# A nanobody against a Bosea transposase domain protein

Our target is a transposase DDE domain-containing protein from Bosea, possibly just one domain of it. The site is a helical surface mixing aromatic, aliphatic and polar side chains.

Here is the target: MNAVALESFNTWIGWAQCDLRSLPTADEAPKSRSLLLSTARHSVRHALVAANKLGCSARKALCLRVLNWIAADMRRLPS

And here is the starting nanobody: QVQLQESGGGLVQAGGSLRLSCAASGSTSGIRYMGWYRQAPGKEREFVATISRFGLTLYADSVKGRFTISRDNAKNTVYLQMNSLKPEDTAVYYCAVSEGGFSEDSGSYDYWGQGTQVTVSS

Predicted starting complex, target first:
């Protein structure tokens, strides 16, 4: 187990979880929602890099599912 | 606790430029979003710009193209470069930080500075 990669994964996932839990409930602020989604996407992309270094298929699958969800949600936002 | 210190405000002629700085100190490792708000006399505080810890930005329409927000994570400092200033930009500018989420409404920010005056004369 690569301890540096594991700590990196946990750190990036934590950043993403905070942003996703904080998505604005005021739907009248779609630009704010887009910023949080983009910021979370950045964190999950880094977590995926760490998951690949770990060779952990479960962590990779989690990152890909979250990235797919973010992408779908962002497509529903007004531009 | 996070303490915020703004600087760089002042008097400038229309068309001029100013650069605001806001240095965060204290327990800064949890800062996720840093931003700027402004309030003119007799008006409600309004959103200006915010930047995520990873450099992603959002601007109010009234300043987009004229103002640029940036941050130096090593110094825990956010900057607002204000170009092509207009008299309507006259306001007290406040730095704000969030350890959680973000909303253009100022209700989600955890810490606020005391403000720096920007005055744009015609």
């Amino acid at each position: 187990m690569n301890a540096v990669a594991l700590e990196s994964f946990n750190t990036w996932i934590g950043w993403a979880q905070c942003d996703l839990r904080s998505l604005p409930t005021a739907d009248e602020a779609p630009k704010s929602r887009s910023l949080l989604l983009s910021t979370a996407r950045h964190s999950v992309r880094h977590a995926l890099v760490a998951a690949n270094k770990l060779g952990c298929s479960a962590r990779k699958a989690l990152c890909l599912r979250v990235l797919n969800w973010i992408a779908a949600d962002m497509r529903r936002l007004p531009s | 606790q996070v303490q915020l210190q703004e600087s760089g405000g002042g008097l400038v002629q229309a068309g001029g430029s100013l650069r605001l700085s806001c240095a965060a100190s204290g327990s800064t490792s949890g800062i996720r979003y840093m931003g700027w708000y402004r309030q003119a006399p007799g008006k409600e505080r309004e959103f200006v710009a915010t930047i995520s810890r990873f450099g992603l930005t959002l601007y109010a329409d009234s300043v987009k193209g004229r103002f640029t927000i940036s941050r130096d994570n090593a110094k825990n400092t956010v900057y607002l470069q204000m170009n092509s200033l207009k008299p309507e930009d006259t306001a007290v500018y406040y730095c704000a930080v969030s350890e959680g989420g973000f909303s253009e409404d100022s209700g989600s920010y955890d810490y606020w500075g005391q403000g720096t005056q920007v005055t744009v004369s015609s």

Numbering runs sequentially along each chain, not by an antibody scheme, and every swap is in the nanobody. All structures and binding effects here are computed, so treat them as plausible guesses rather than measurements.

## The CDR2 and CDR3 loops

We begin with R53Y, in CDR2, where the arginine lies against the target's Trp15. The swap is predicted to strengthen binding, and we carry it forward. Tyrosine keeps that contact, while the neighbouring Phe54 leaves Trp15 and reaches the target's Ser43 and His46. An aromatic partner may suit the tryptophan and help seat the loop.

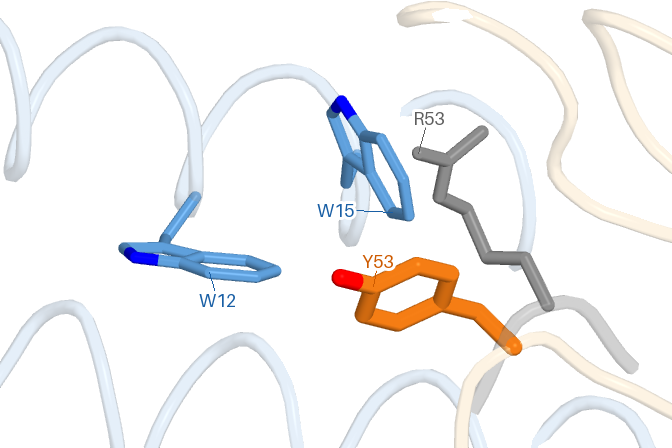
R53Y near the target's Trp12 and Trp15, with the old side chain gray, the new one orange and target residues blue. The close-ups each come from a single predicted structure, whose polar contacts are dashed; a bond that most other predictions lack is treated as absent in the text.

In CDR3, F102Y adds a hydroxyl to a ring resting on the target's Leu35. Predicted affinity decreases sharply against the best design so far, our comparison throughout. The tyrosine touches Ser32 and Leu35, but the binder's Tyr33 loses Leu35, so the hydroxyl may disturb their shared packing.

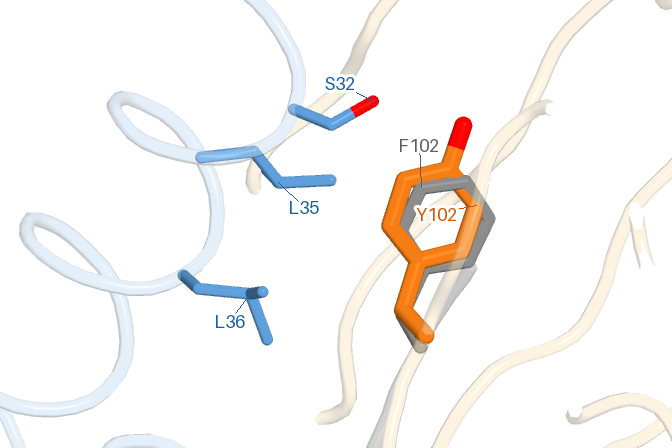
F102Y with the target's Ser32, Leu35 and Leu36.

## Along the target helix from Lys31 to Thr39

S52R replaces a small CDR2 serine that meets the target's Thr39. This design is predicted to bind far worse. No reliable bound arrangement emerges, possibly because arginine has too little room.

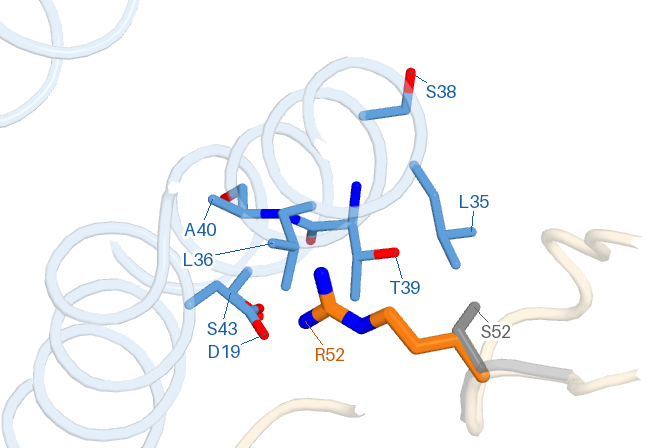
S52R laid onto the earlier design's pose, with target residues including Leu35, Thr39 and Ser43.

Also in CDR2, Leu58 leans on the target's Lys31, Ser32 and Leu35. With L58D, predicted binding weakens greatly. The nanobody's placement becomes uncertain; despite the nearby lysine, a carboxylate seems a poor substitute for nonpolar contact.

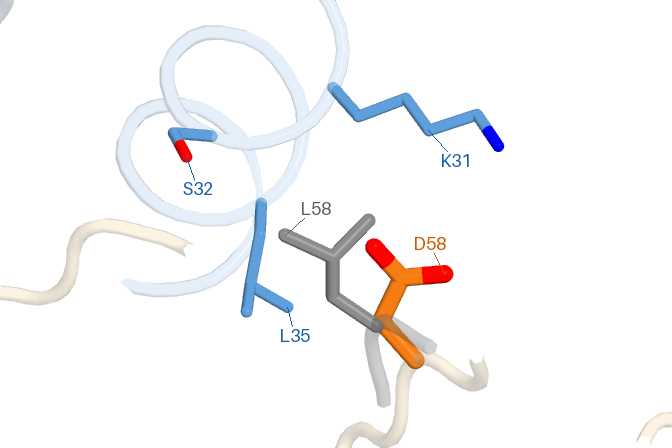
L58D beside the target's Lys31, Ser32 and Leu35.

Y33S takes us to CDR1, where the tyrosine hydrogen-bonds to the target's Asp19 and touches Leu35. The predicted loss of affinity is large. No convincing complex forms, and serine is probably too short for either job.

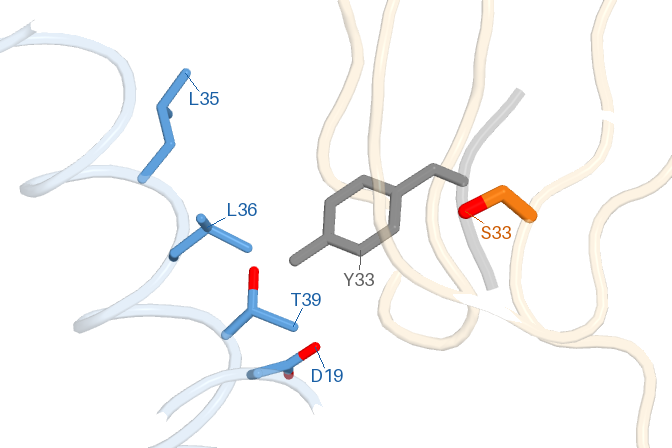
Y33S with the target's Asp19, Leu35, Leu36 and Thr39.

L58N puts a neutral amide in place of the leucine against target Lys31, Ser32 and Leu35. It is predicted to weaken binding severely. Again the pose is uncertain, suggesting that polarity is unwelcome here even without charge.

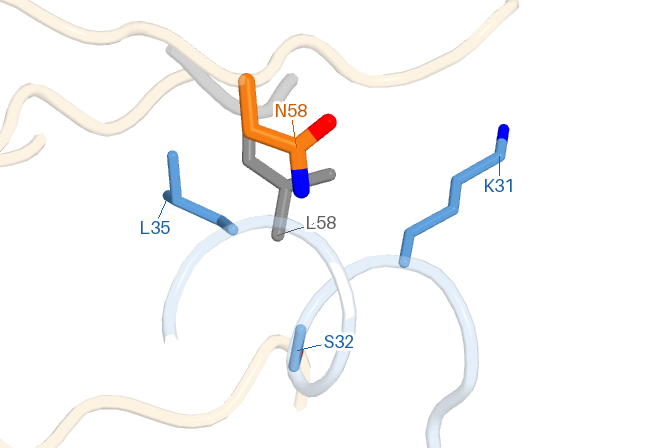
L58N beside the target's Lys31, Ser32 and Leu35.

## Around the tryptophans and the neighbouring surface

Y53S removes the ring lying on the target's Trp15. Predicted affinity decreases. Serine makes no lasting contact, and the binder's Leu56 loses Thr39, so the ring may support the wider loop.

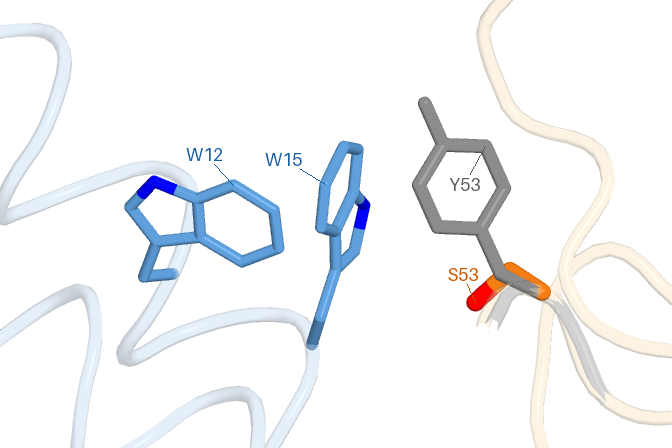
Y53S near the target's Trp12 and Trp15.

That CDR2 leucine covers the target's Ser38 and Thr39, and L56G strips away its side chain. The design is predicted to bind worse. Glycine only grazes Leu35, Ser52 loses Thr39, and Phe54 trades Trp12 and Ser43 for Ser38. The loop seems to shift without the leucine's bulk.

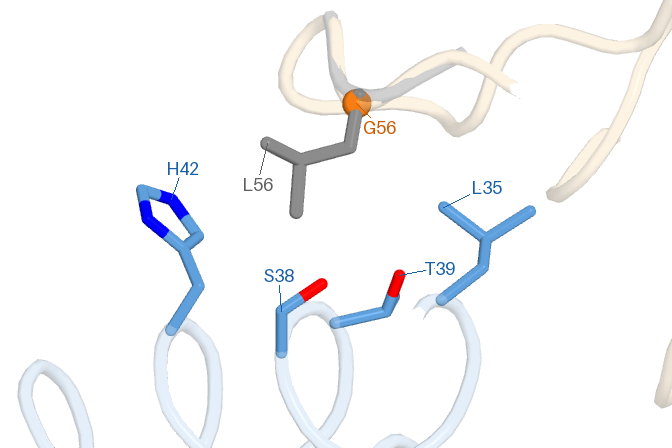
L56G with the target's Leu35, Ser38, Thr39 and His42.

G101Q adds a side chain where CDR3 just brushes the target's Cys18, Asp19 and Ser22. This is predicted to weaken binding. Glutamine touches Cys18 and hydrogen-bonds to Ser22, but the binder's Tyr33 loses Leu35. The new contacts may not repay that loss, or the loss of glycine's flexibility.

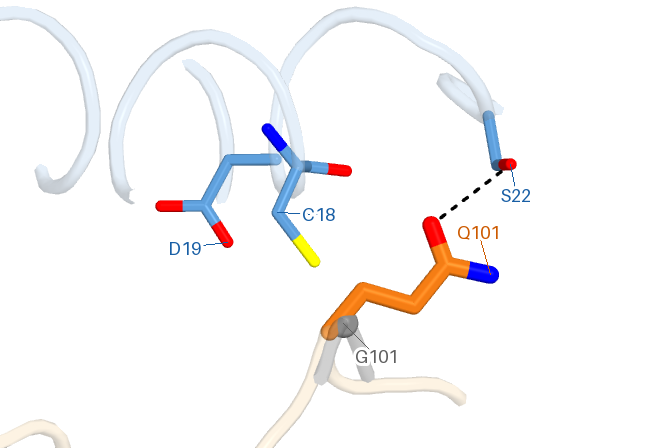
G101Q facing the target's Cys18, Asp19 and Ser22.

Y53W enlarges the ring against the target's Trp15. Predicted affinity falls steeply. The new tryptophan reaches Trp12 as well, but Ser52 loses Thr39 and Phe54 loses Ser43 and His46. The extra bulk probably displaces its neighbours.

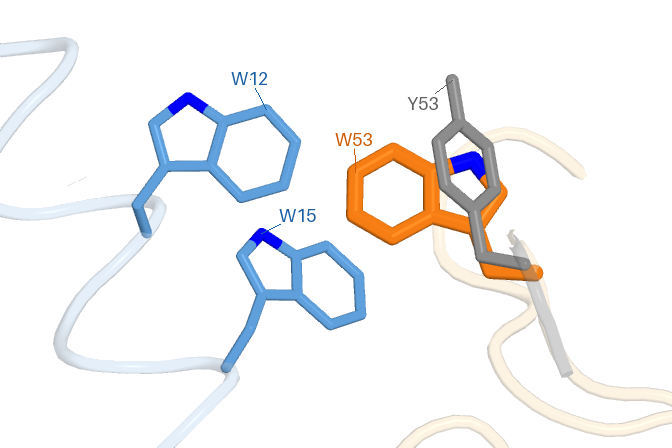
Y53W near the target's Trp12 and Trp15.

## From Thr39 to His46, and across to Asp19

S52F substitutes a ring for the serine at the target's Thr39. Binding is predicted to be much weaker. As with arginine, there is no dependable pose, which points to size as the shared problem.

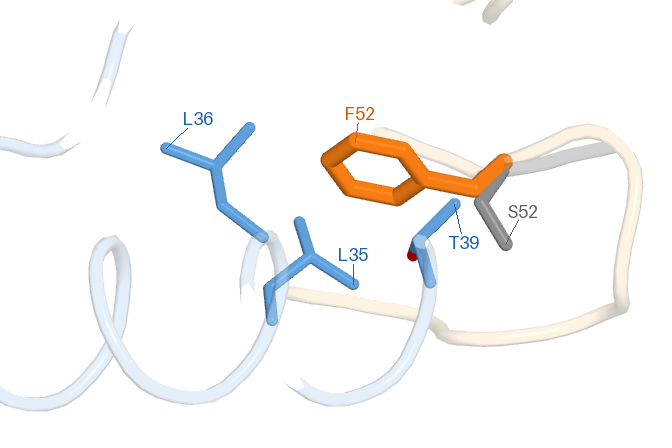
S52F laid onto the earlier design's pose, with the target's Leu35, Leu36 and Thr39.

Phe54 in CDR2 nestles among the target's Trp12, Thr39, His42, Ser43 and His46. With F54S, predicted affinity decreases. Serine retains only His42, presumably leaving this hollow underfilled.

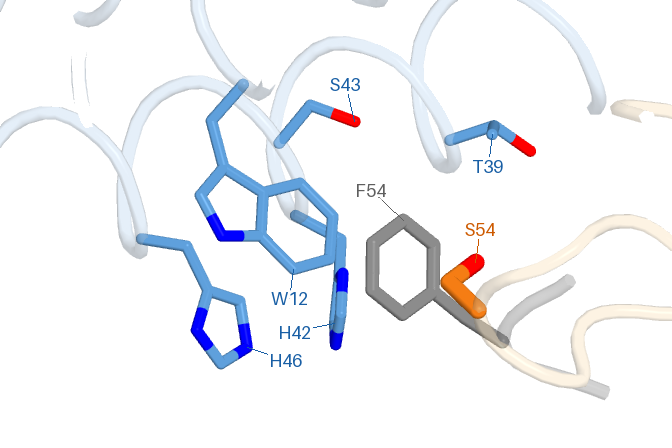
F54S among the target's Trp12, Thr39, His42, Ser43 and His46.

F54Y instead adds a hydroxyl to the ring in that same hollow. The nanobody is predicted to bind far worse. Its position is no longer well defined; perhaps a snug site has neither space nor a partner for the hydroxyl.

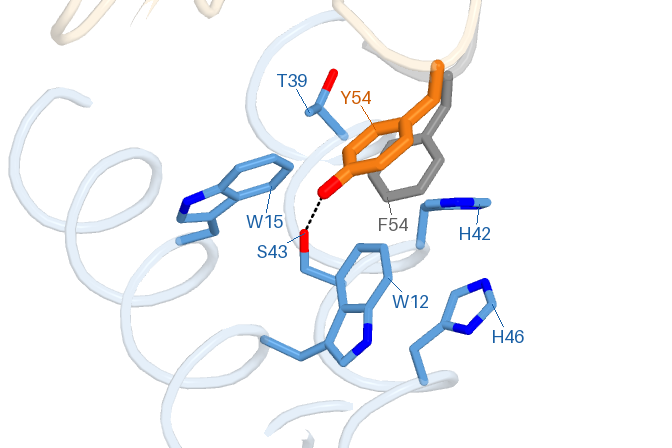
F54Y with target residues including Trp12, His42 and His46.

Y33A leaves a methyl where tyrosine spans the target's Asp19 and Leu35. Predicted binding weakens drastically. No trustworthy pose results, likely because alanine, like serine, cannot bridge the gap.

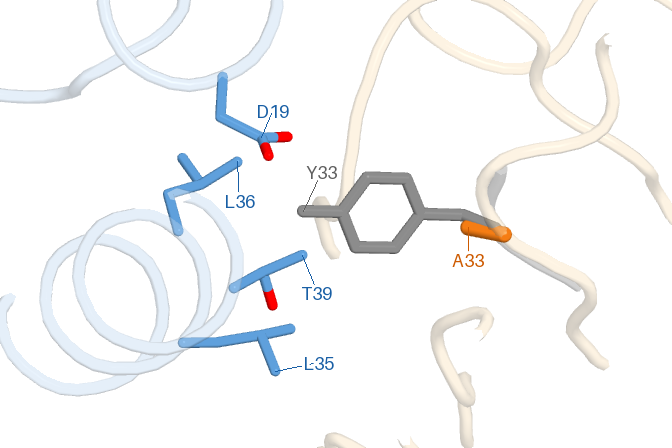
Y33A laid onto the earlier design's pose, with the target's Asp19, Leu35, Leu36 and Thr39.

L56P brings proline to the leucine's place over target Ser38 and Thr39. The swap is predicted to weaken binding. Proline touches Ser38 and His42 but misses Thr39; like glycine, it may lack the necessary reach.

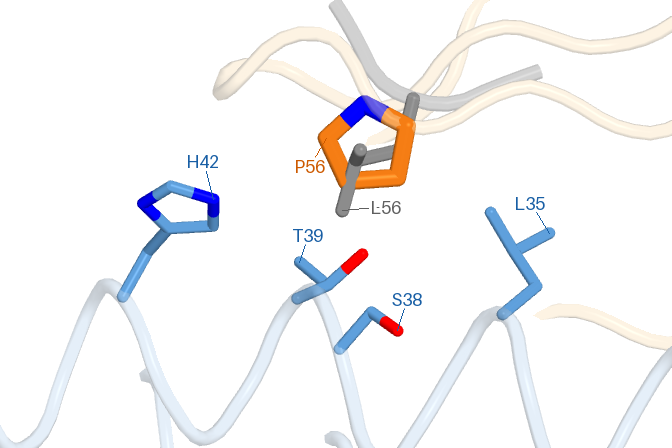
L56P with the target's Leu35, Ser38, Thr39 and His42.

## Across the three loops

L58E offers a longer acid where leucine meets the target's Lys31, Ser32 and Leu35. Predicted affinity decreases greatly. The pose is uncertain, as with aspartate and asparagine, reinforcing the case for a hydrophobic residue.

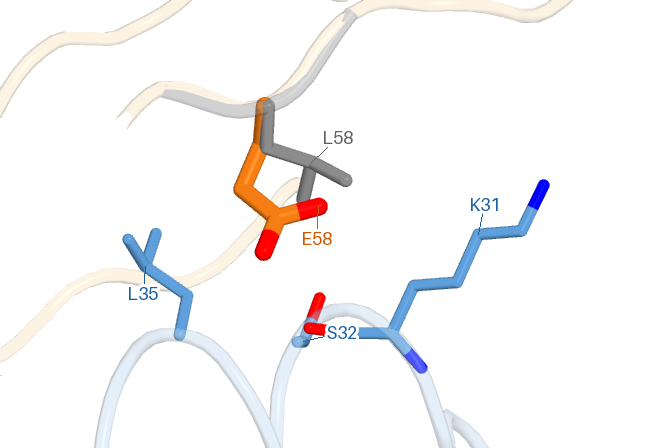
L58E laid onto the earlier design's pose, with the target's Lys31, Ser32 and Leu35.

Y53L exchanges the ring on the target's Trp15 for an aliphatic group. This design is predicted to bind worse. Leucine still touches Trp15, but Phe54 loses Ser43 and Leu56 loses Thr39. Tyrosine's flat shape and moderate size seem to matter beyond simple contact.

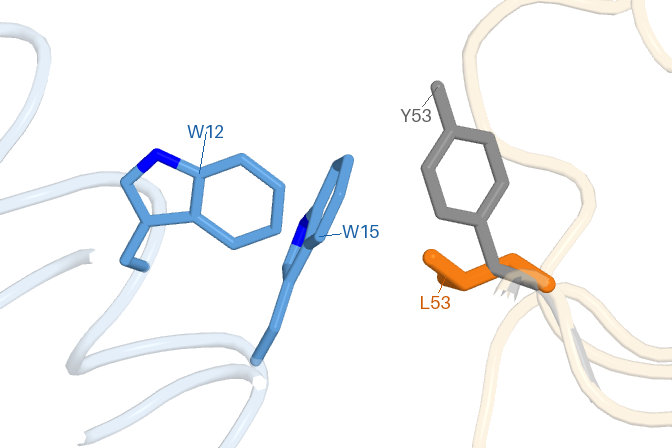
Y53L near the target's Trp12 and Trp15.

Y33F deletes the hydroxyl that bonds to the target's Asp19, keeping the ring that touches Leu35. The predicted weakening is large. Phenylalanine settles against Leu35, Leu36 and Thr39, while Ser52 loses Thr39 and Phe54 loses Trp12 and Ser43. The hydrogen bond probably holds the ring in position.

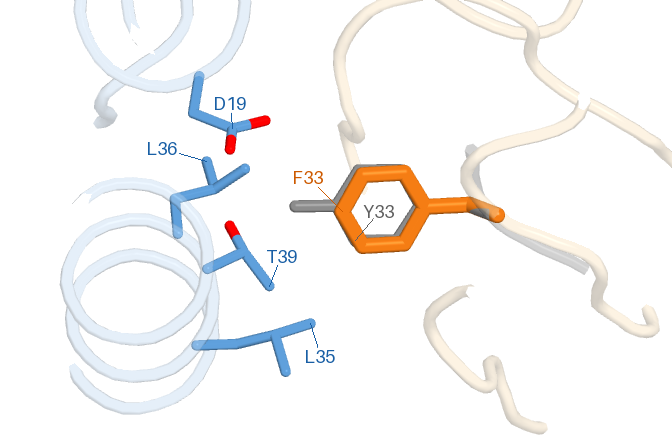
Y33F with the target's Asp19, Leu35, Leu36 and Thr39.

E99R reverses the charge of a CDR3 residue with no persistent target contact. Predicted affinity increases, and we keep the swap. Arginine makes no persistent contact either, so the contacts do not explain the gain.

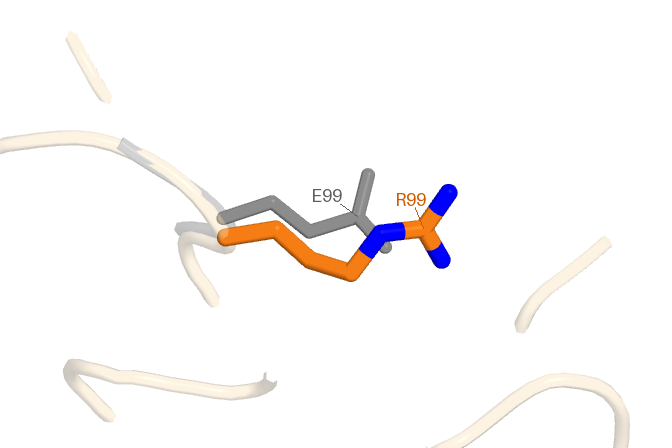
E99R, with no target residue close enough to be drawn.

## The whole interface

The best design overall is R53Y+E99R. It is predicted to bind far better than the starting nanobody, with a confidently modelled interface.

Its sequence is: QVQLQESGGGLVQAGGSLRLSCAASGSTSGIRYMGWYRQAPGKEREFVATISYFGLTLYADSVKGRFTISRDNAKNTVYLQMNSLKPEDTAVYYCAVSRGGFSEDSGSYDYWGQGTQVTVSS

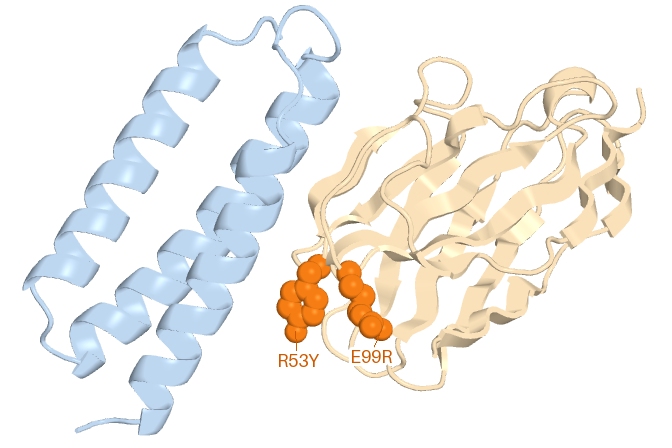
The final complex, with the target pale blue, the binder pale orange and the R53Y and E99R side chains as orange spheres.

So what does this target want? The predictions favor well-fitted aromatics on the binder: Tyr33 bonding to target Asp19 and touching Leu35, Tyr53 against Trp15, Phe54 between Trp12 and the histidines, and Phe102 on Leu35. Around them, they favor a small Ser52 hydrogen-bonding to target Thr39, leucines at 56 and 58, glycine at 101 and, for unclear reasons, arginine over glutamate at 99.

The binder's Arg32 also touches target Trp15, Asp61 forms a salt bridge with Lys31, and Glu104 hydrogen-bonds to Ser32, while its Lys64 sits near the like-charged Lys31. None of these binder positions was varied, so their contributions are untested.

The predictions argue against bulk at 52, tryptophan at 53, polar residues at 58, added hydroxyls at 54 or 102, and smaller side chains at 33, 53, 54 or 56. Even losing Tyr33's hydroxyl is predicted to cost dearly. Here, a new contact is no guarantee of better predicted binding, so check what its neighbours give up.